# Fitting a helical minibinder to NATD1

The site on protein NATD1 from Obtectomera poses a problem of mixed chemistry. A helix displays histidine and phenylalanine rings beside charged side chains, while a glycine-rich loop exposes polar backbone. A binder has to cover the nonpolar surfaces without depriving the polar groups of partners.

Target sequence: MSGMLTRARAFSTEALKVVNNVAKQQFAVSIKGEDAVISYEKKGKGITLIHTNVPQAFQGKGVGKLLAQYAFDHALENRLNVICKCHFLAKFYEDNINKYKVLNVKLELE

Starting binder, 86 residues: MLTRADRRNVRRAFIQFIDPADFESPARFLARHWARKHRLSERLVLRMIREAHRRASRVAPRDPWRRAQLMAEIFIRLLDRAVRAQ

This is the structural model for those sequences.
Amino acid sequence: MSGMLTRARAFSTEALKVVNNVAKQQFAVSIKGEDAVISYEKKGKGITLIHTNVPQAFQGKGVGKLLAQYAFDHALENRLNVICKCHFLAKFYEDNINKYKVLNVKLELE
Amino acid sequence: MLTRADRRNVRRAFIQFIDPADFESPARFLARHWARKHRLSERLVLRMIREAHRRASRVAPRDPWRRAQLMAEIFIRLLDRAVRAQ
């Protein structure tokens, strides 16, 4: 049911879908032709979360949290060890530790 | 004295946190991180972040992107001064 998109004048993340673009090594959601992404590097059972980029037009609207949830859920589902180099994702992890405490996460923040 | 890498990382971090509506929780998280990194008190660093937020919010009250950029530049100056005073 796509009726919410036709009637809404306010932005909503409910219809947005994050996909894993393996070729680009990005978790991505496309919004009106622009991509919000988490860039990663995957090697065996490890994944390094490098940085998060949300286009300016979509900042402050919950898109970053949507991406973060997808990324950590992906790691949980695939039993990946995580290296996190992004401050935003590190805070998301800490804020949601009850869900993600089983993950082996190393924070390599600068 | 802050390195070029330190300054870049501050700018990147503040841009990443534009997305949350609540700035206070990110500010406490970042203050803990940078206080540890630069051997400063967490309370001092949090005060600097809050000051940067207040000043940036007066200049760009409805532009989260510009506000984050201004916050980063203001905070970099405050942090660099505090680091040099050690």
């Amino acid at each position: 049911m796509s009726g919410m998109l036709t009637r809404a004048r306010a932005f909503s993340t409910e219809a947005l879908k994050v996909v894993n673009n393996v070729a680009k090594q990005q978790f991505a959601v496309s919004i009106k032709g622009e991509d919000a992404v988490i860039s990663y590097e995957k090697k065996g059972k490890g994944i390094t979360l490098i940085h998060t980029n949300v286009p300016q037009a979509f900042q402050g609207k919950g898109v970053g949290k949507l991406l973060a949830q997808y990324a950590f859920d992906h790691a949980l589902e695939n039993r990946l060890n995580v290296i996190c180099k992004c401050h935003f994702l590190a805070k998301f992890y800490e804020d949601n530790i009850n869900k993600y405490k089983v993950l082996n996460v190393k924070l390599e923040l600068e | 004295m802050l390195t070029r890498a330190d300054r870049r990382n501050v700018r990147r971090a503040f841009i990443q946190f534009i997305d949350p509506a609540d700035f206070e929780s990110p500010a406490r998280f970042l203050a803990r991180h940078w206080a540890r990194k630069h051997r400063l008190s967490e309370r001092l660093v949090l005060r600097m972040i809050r000051e940067a937020h207040r000043r940036a919010s007066r200049v760009a009250p409805r532009d989260p992107w510009r506000r984050a950029q201004l916050m980063a530049e203001i905070f970099i100056r405050l942090l660099d001064r505090a680091v040099r005073a050690q």

All structures and binding outcomes described here were computed, not measured.

Initially, binder helices 1 and 2 met the target helix bearing H87, F88, K91 and E94. The loop between them reached target Q59 and the adjoining backbone, and helix 4 touched target Q56 and Q59. Each mutant of the binder was made from, and compared with, the best design so far.

## S25→P/F29→M

The S25→P/F29→M mutant ranked far lower than the starting design. In binder helix 2, S25 had hydrogen-bonded to target K91, and F29 had rested against target H87, A90, K91 and E94. The mutant could not be placed reliably. Losing either the hydroxyl or the flat ring might have been responsible.

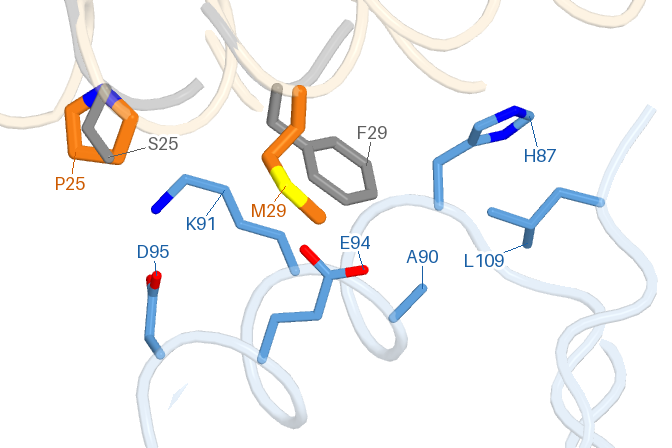
S25→P/F29→M laid onto the earlier pose, with old side chains gray, new ones orange and target residues, including H87, K91 and E94, blue. Here and below, any dashes link polar atoms that lie close in one sampled model; the text counts only contacts that most of the models share.

## H33→Y/W65→L

Combining H33→Y with W65→L lowered the rank sharply. Binder H33, in helix 2, had hydrogen-bonded to target H87 and the E110 backbone, while W65, in helix 4, had covered target Q56 and Q59. No dependable complex emerged, and the effects of enlarging one ring and removing the other could not be separated.

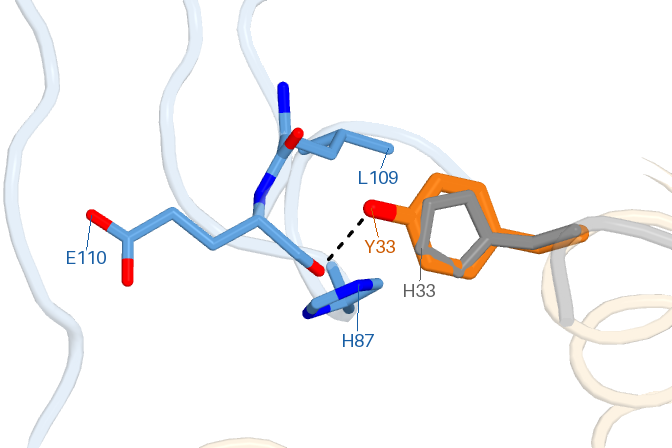
H33→Y beside target H87, L109 and E110.

## P26→I

With P26→I, the design ranked higher. Both residues touched target K91 from helix 2, and binder F17 lost its contacts with target H87, F88 and K91, so the contacts did not explain the gain. Replacing the rigid proline may have let the helix settle differently. The mutation was carried forward.

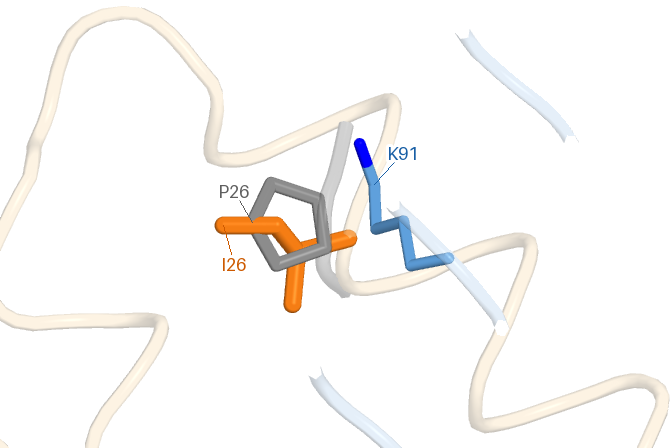
P26→I next to target K91.

## Q16→L/D22→F

Q16→L/D22→F ranked far below the best design so far. Binder Q16, in helix 1, had lain against target F88, and loop residue D22 had formed a salt bridge with target K65. The mutant had no trustworthy pose. Hydrophobic replacements plausibly cost polar interactions, since phenylalanine could not preserve the charge pair.

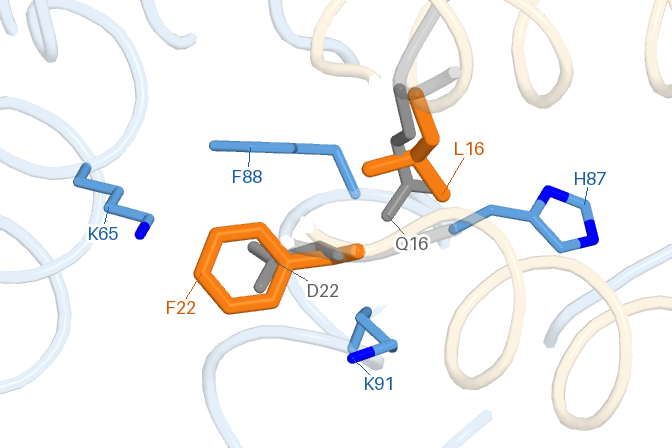
Q16→L/D22→F with target K65, H87, F88 and K91.

## W34→N

The single mutation W34→N ranked much lower. In helix 2, tryptophan had only grazed target H87 and E110, and asparagine made no lasting contact. Binder R12 lost target H51, and target H87 exchanged binder L30 for F29. The tryptophan may have supported the binder's own structure, a role poorly suited to small, polar asparagine.

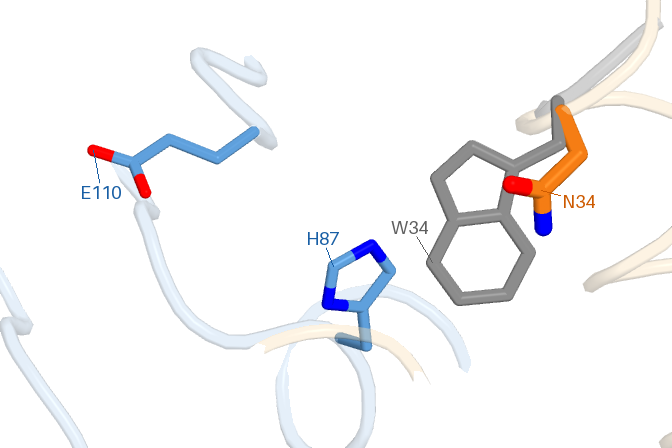
W34→N near target H87 and E110.

## S25→Y

A steep fall in rank followed S25→Y. The binder's serine had hydrogen-bonded to target K91, whereas the mutant found no convincing placement. Tyrosine also carries a hydroxyl, but at the end of a bulky ring, probably too far out to serve the same purpose.

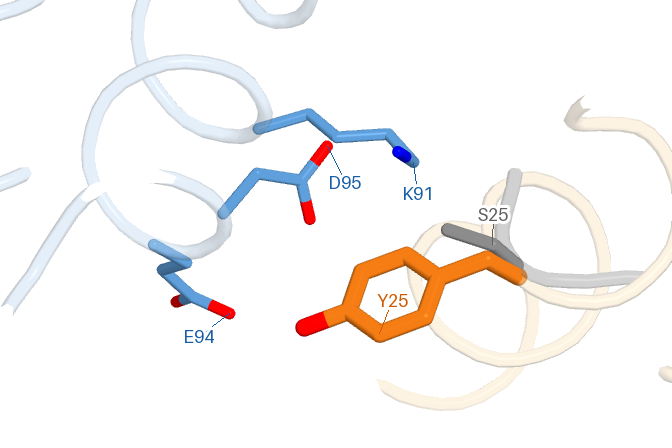
S25→Y laid onto the earlier pose near target K91, E94 and D95.

## N9→E/P20→S

The N9→E/P20→S mutant ranked far higher, and both mutations were kept. In helix 1, E9 hydrogen-bonded to target H87, whereas N9 had bonded to the target's E110 backbone. In the loop, S20 brushed target F88, where P20 no longer had a steady contact.

The pose shifted: binder F17 regained target H87 and F88, and Q16 bonded to the F88 backbone, while binder H33 left H87 and K37 left E110. Glutamate's reach and hydrogen-bond-accepting carboxylate may have favored this arrangement, but so may a more flexible loop.

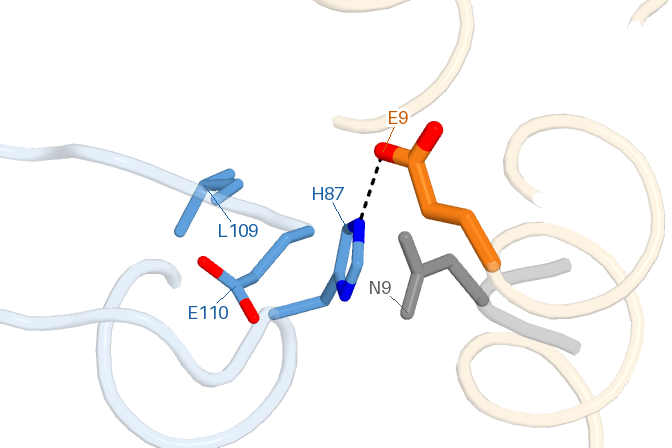
N9→E with target H87, L109 and E110.

## F17→Y/L30→D

Together, F17→Y and L30→D ranked lower. Binder F17 had reached target H87, F88 and K91 from helix 1, but tyrosine held no stable contact. In helix 2, D30 only skimmed target H87, which leucine had leaned against. Both mutations added polarity where nonpolar packing was apparently preferred.

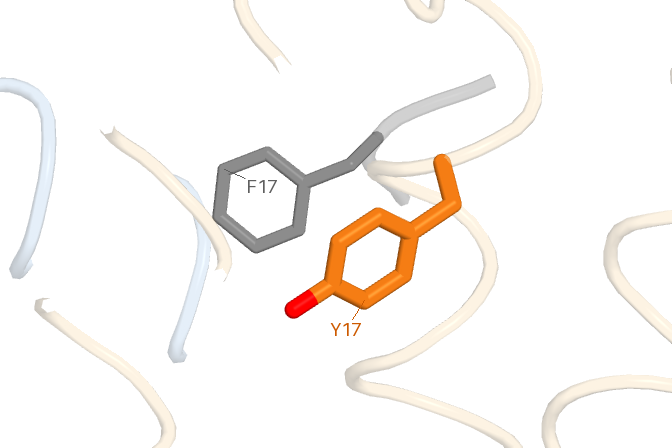
F17→Y with the old binder laid onto the new pose and no target residue close enough to draw.

## F29→Y

On its own, F29→Y ranked far lower. The binder's ring stayed against target K91 and E94 but exchanged A90 for H87. Because the only chemical addition was a hydroxyl, the result suggested that this patch had little room, or no suitable partner, for a polar tip.

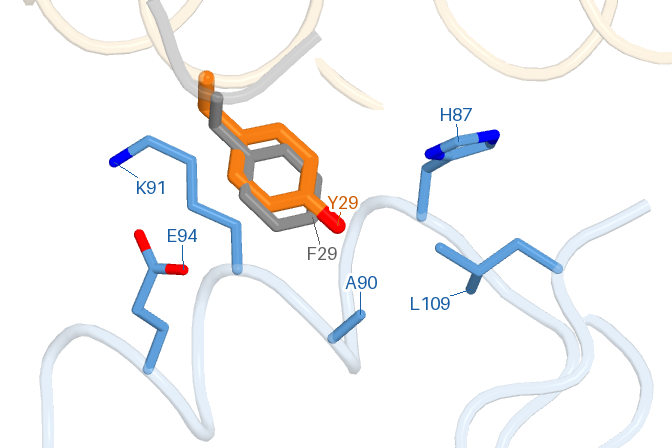
F29→Y among target H87, A90, K91, E94 and L109.

## I26→G/F29→W

I26→G/F29→W also ranked much lower. Tryptophan added contacts with target H87 and L109 and a hydrogen bond to E94, but glycine scarcely reached target K91, and binder Q16 lost target F88. Glycine may have loosened helix 2, or the larger ring may have displaced helix 1. Extra local contacts did not guarantee a better design.

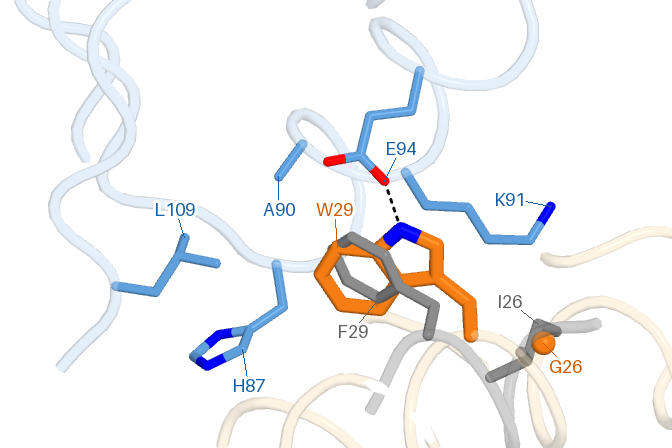
I26→G/F29→W facing target H87, A90, K91, E94 and L109.

## F29→D/W65→Y

The rank dropped steeply with F29→D/W65→Y. Binder F29 had covered target A90, K91 and E94, and W65 had touched target Q56; the mutant's position was uncertain. Aspartate would have removed nonpolar surface and put negative charge near E94, although the smaller ring at 65 could also have contributed.

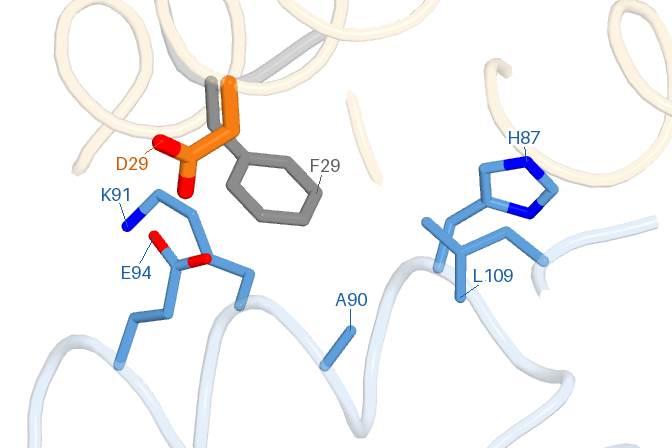
F29→D laid onto the earlier pose beside target A90, K91 and E94.

## E9→A/F17→Q

The E9→A/F17→Q mutant ranked far lower. Alanine still touched target E110 but lost the hydrogen bond to H87. Glutamine retained target F88 while giving up H87 and K91. New hydrogen bonds elsewhere, including one from binder H33 to target H87, evidently did not compensate for these losses along helix 1.

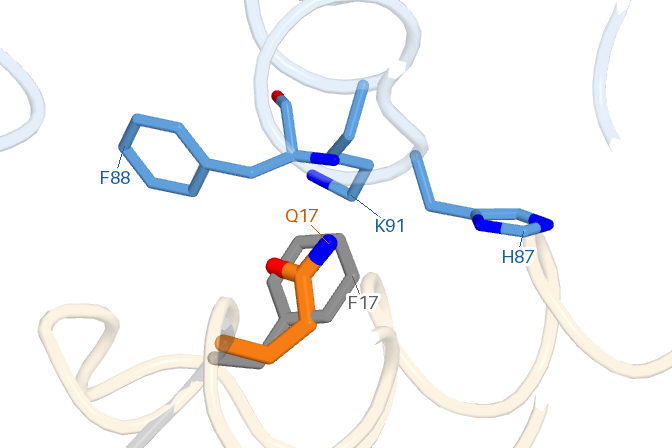
F17→Q near target H87, F88 and K91.

## H33→Y/W65→D

Pairing H33→Y with W65→D gave a much lower rank. Tyrosine kept target L109 and added H87, but aspartate made only glancing contact with target Q56, and binder D19 no longer rested on target G60. Loss of tryptophan's broad surface was a plausible cause, though the tyrosine could not be excluded.

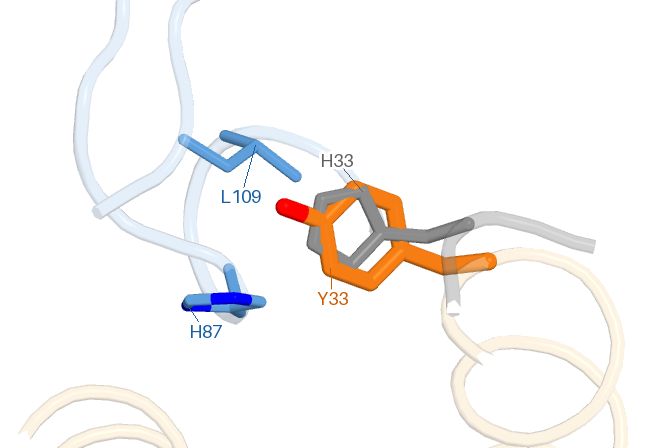
H33→Y alongside target H87 and L109.

## I18→N/S20→D

The loop mutant I18→N/S20→D ranked lower. Isoleucine had lain against target Q59, whereas asparagine only brushed Q59 and G60, and aspartate lost serine's faint contact with target F88. Between them, binder D19 lost target Q59 and its bond to the G60 backbone, suggesting that the loop had been disturbed.

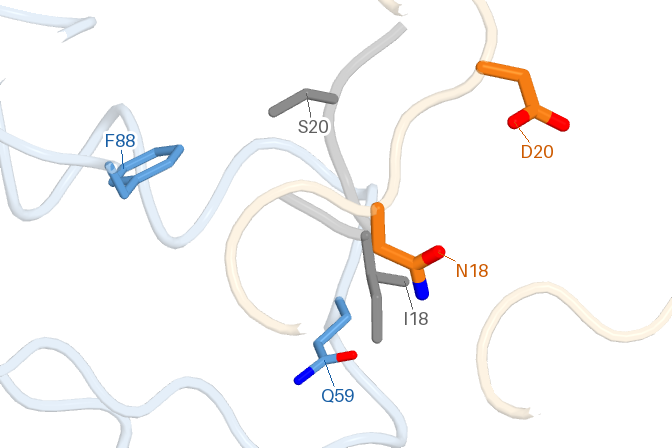
I18→N/S20→D near target Q59 and F88.

## E9→D/F29→M

E9→D/F29→M ranked far below the best design so far. No reliable pose remained to preserve binder E9's bond to target H87 or F29's fit against target A90, K91 and E94. Aspartate kept the charge with less reach, and methionine kept hydrophobicity without a ring, so shape may have mattered at either position.

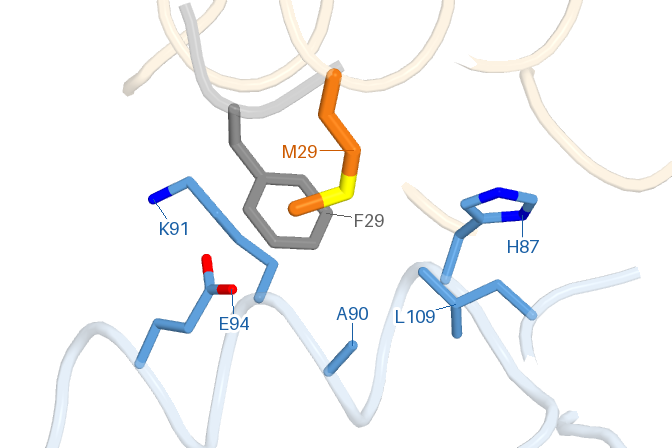
F29→M with target H87, A90, K91, E94 and L109.

## E9→F/I26→L

With E9→F/I26→L, the design ranked much lower. Phenylalanine still met target H87 and E110, and leucine still met target K91, but the hydrogen bond to H87 was gone. Binder A13 also left H87, and Q16 switched a backbone bond from target F88 to T52. Packing alone may have been insufficient at position 9, though leucine's effect was not isolated.

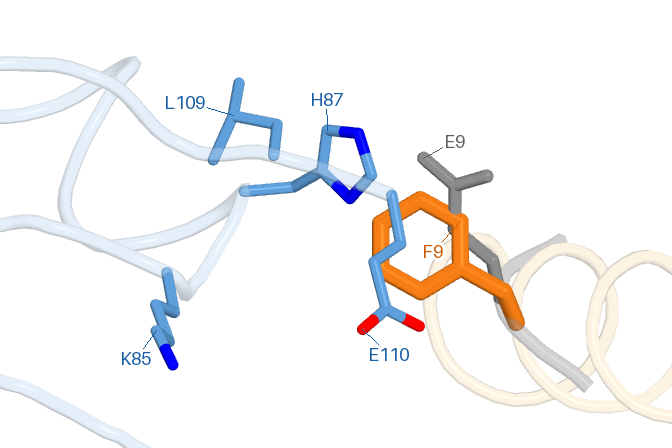
E9→F beside target K85, H87, L109 and E110.

## Q16→E/I18→A

The Q16→E/I18→A mutant ranked higher and was carried forward. Glutamate retained the hydrogen bonds to the backbone of target H87 and F88 and added contact with C86. Alanine released target Q59, which binder P64 now touched, while binder D63 hydrogen-bonded to target Q56.

A carboxylate may have suited the backbone NH groups at the start of the target helix, and the smaller alanine may have let helix 4 approach. Neither mutation was tested alone.

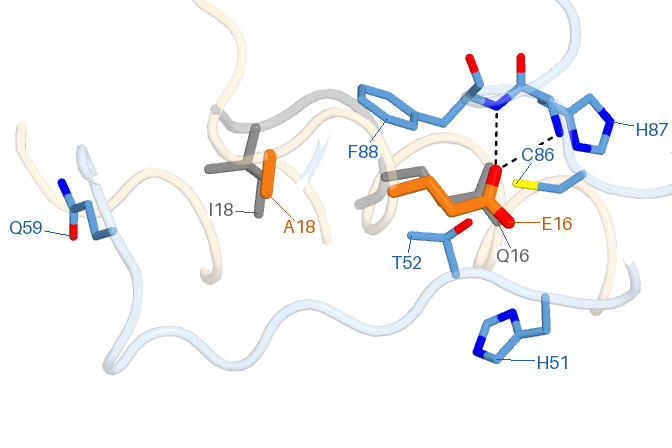
Q16→E/I18→A with target Q59, C86, H87 and F88.

## H33→Y/W65→E

H33→Y/W65→E ranked lower. Tyrosine gained contact with target H87 and a bond to the L109 backbone. Binder W65 had covered target P55, Q56 and Q59 and bonded to the V54 backbone, whereas glutamate merely grazed Q56, and binder P64 lost Q59. The losses at helix 4 may have outweighed anything tyrosine offered.

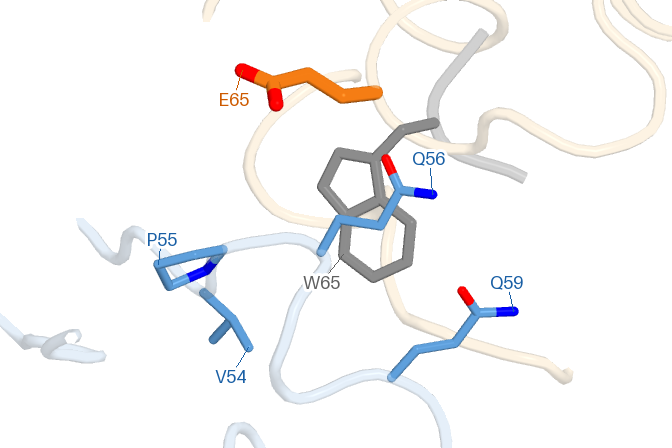
W65→E near target V54, P55, Q56 and Q59.

## N9→E/Q16→E/I18→A/P20→S/P26→I

The best design overall carried these five mutations. It ranked far higher than the start, and its interface was predicted with confidence.

Final binder: MLTRADRREVRRAFIEFADSADFESIARFLARHWARKHRLSERLVLRMIREAHRRASRVAPRDPWRRAQLMAEIFIRLLDRAVRAQ

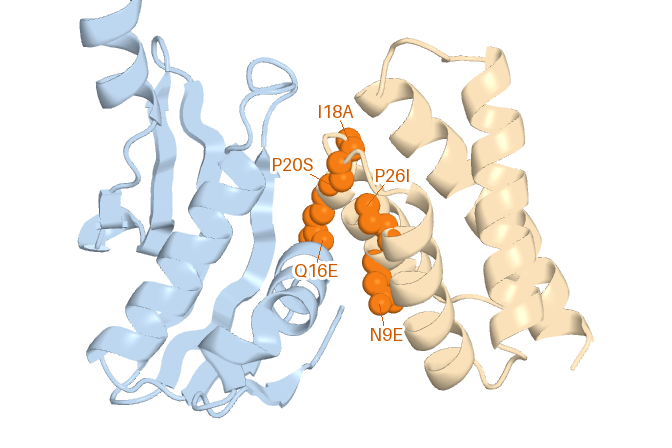
The whole final complex, with the target pale blue, the binder pale orange and side chains that differ from the start as orange spheres.

## What the predictions favored

The predictions favored nonpolar rings against the target helix, bordered by well-placed polar groups. Binder F17 covered target H87, F88 and K91, and binder F29 covered H87, A90, K91 and E94, with binder A13 and L30 also meeting H87. Every mutant replacing F29 ranked far lower, although only tyrosine was tested alone. At binder position 26, isoleucine was preferred to proline.

Around this center, the favored design used glutamate at 9 for the target's H87 side chain and at 16 for the H87 and F88 backbone, each introduced alongside a small loop residue, S20 or A18. Binder S25 supplied a compact hydroxyl for target K91, R32 a positive charge for target E94, and D19 a partner for the target's G60 backbone. Binder W65 spread across target P55, Q56 and Q59, though its contribution was never isolated.

The clearest things to avoid were a hydroxyl on the ring at 29, bulky tyrosine at 25 and asparagine in place of W34, despite that tryptophan's slight contact with the target. Paired mutations argued more tentatively against polar residues at 17 and 30, short or nonpolar residues at 9, and smaller side chains at 65.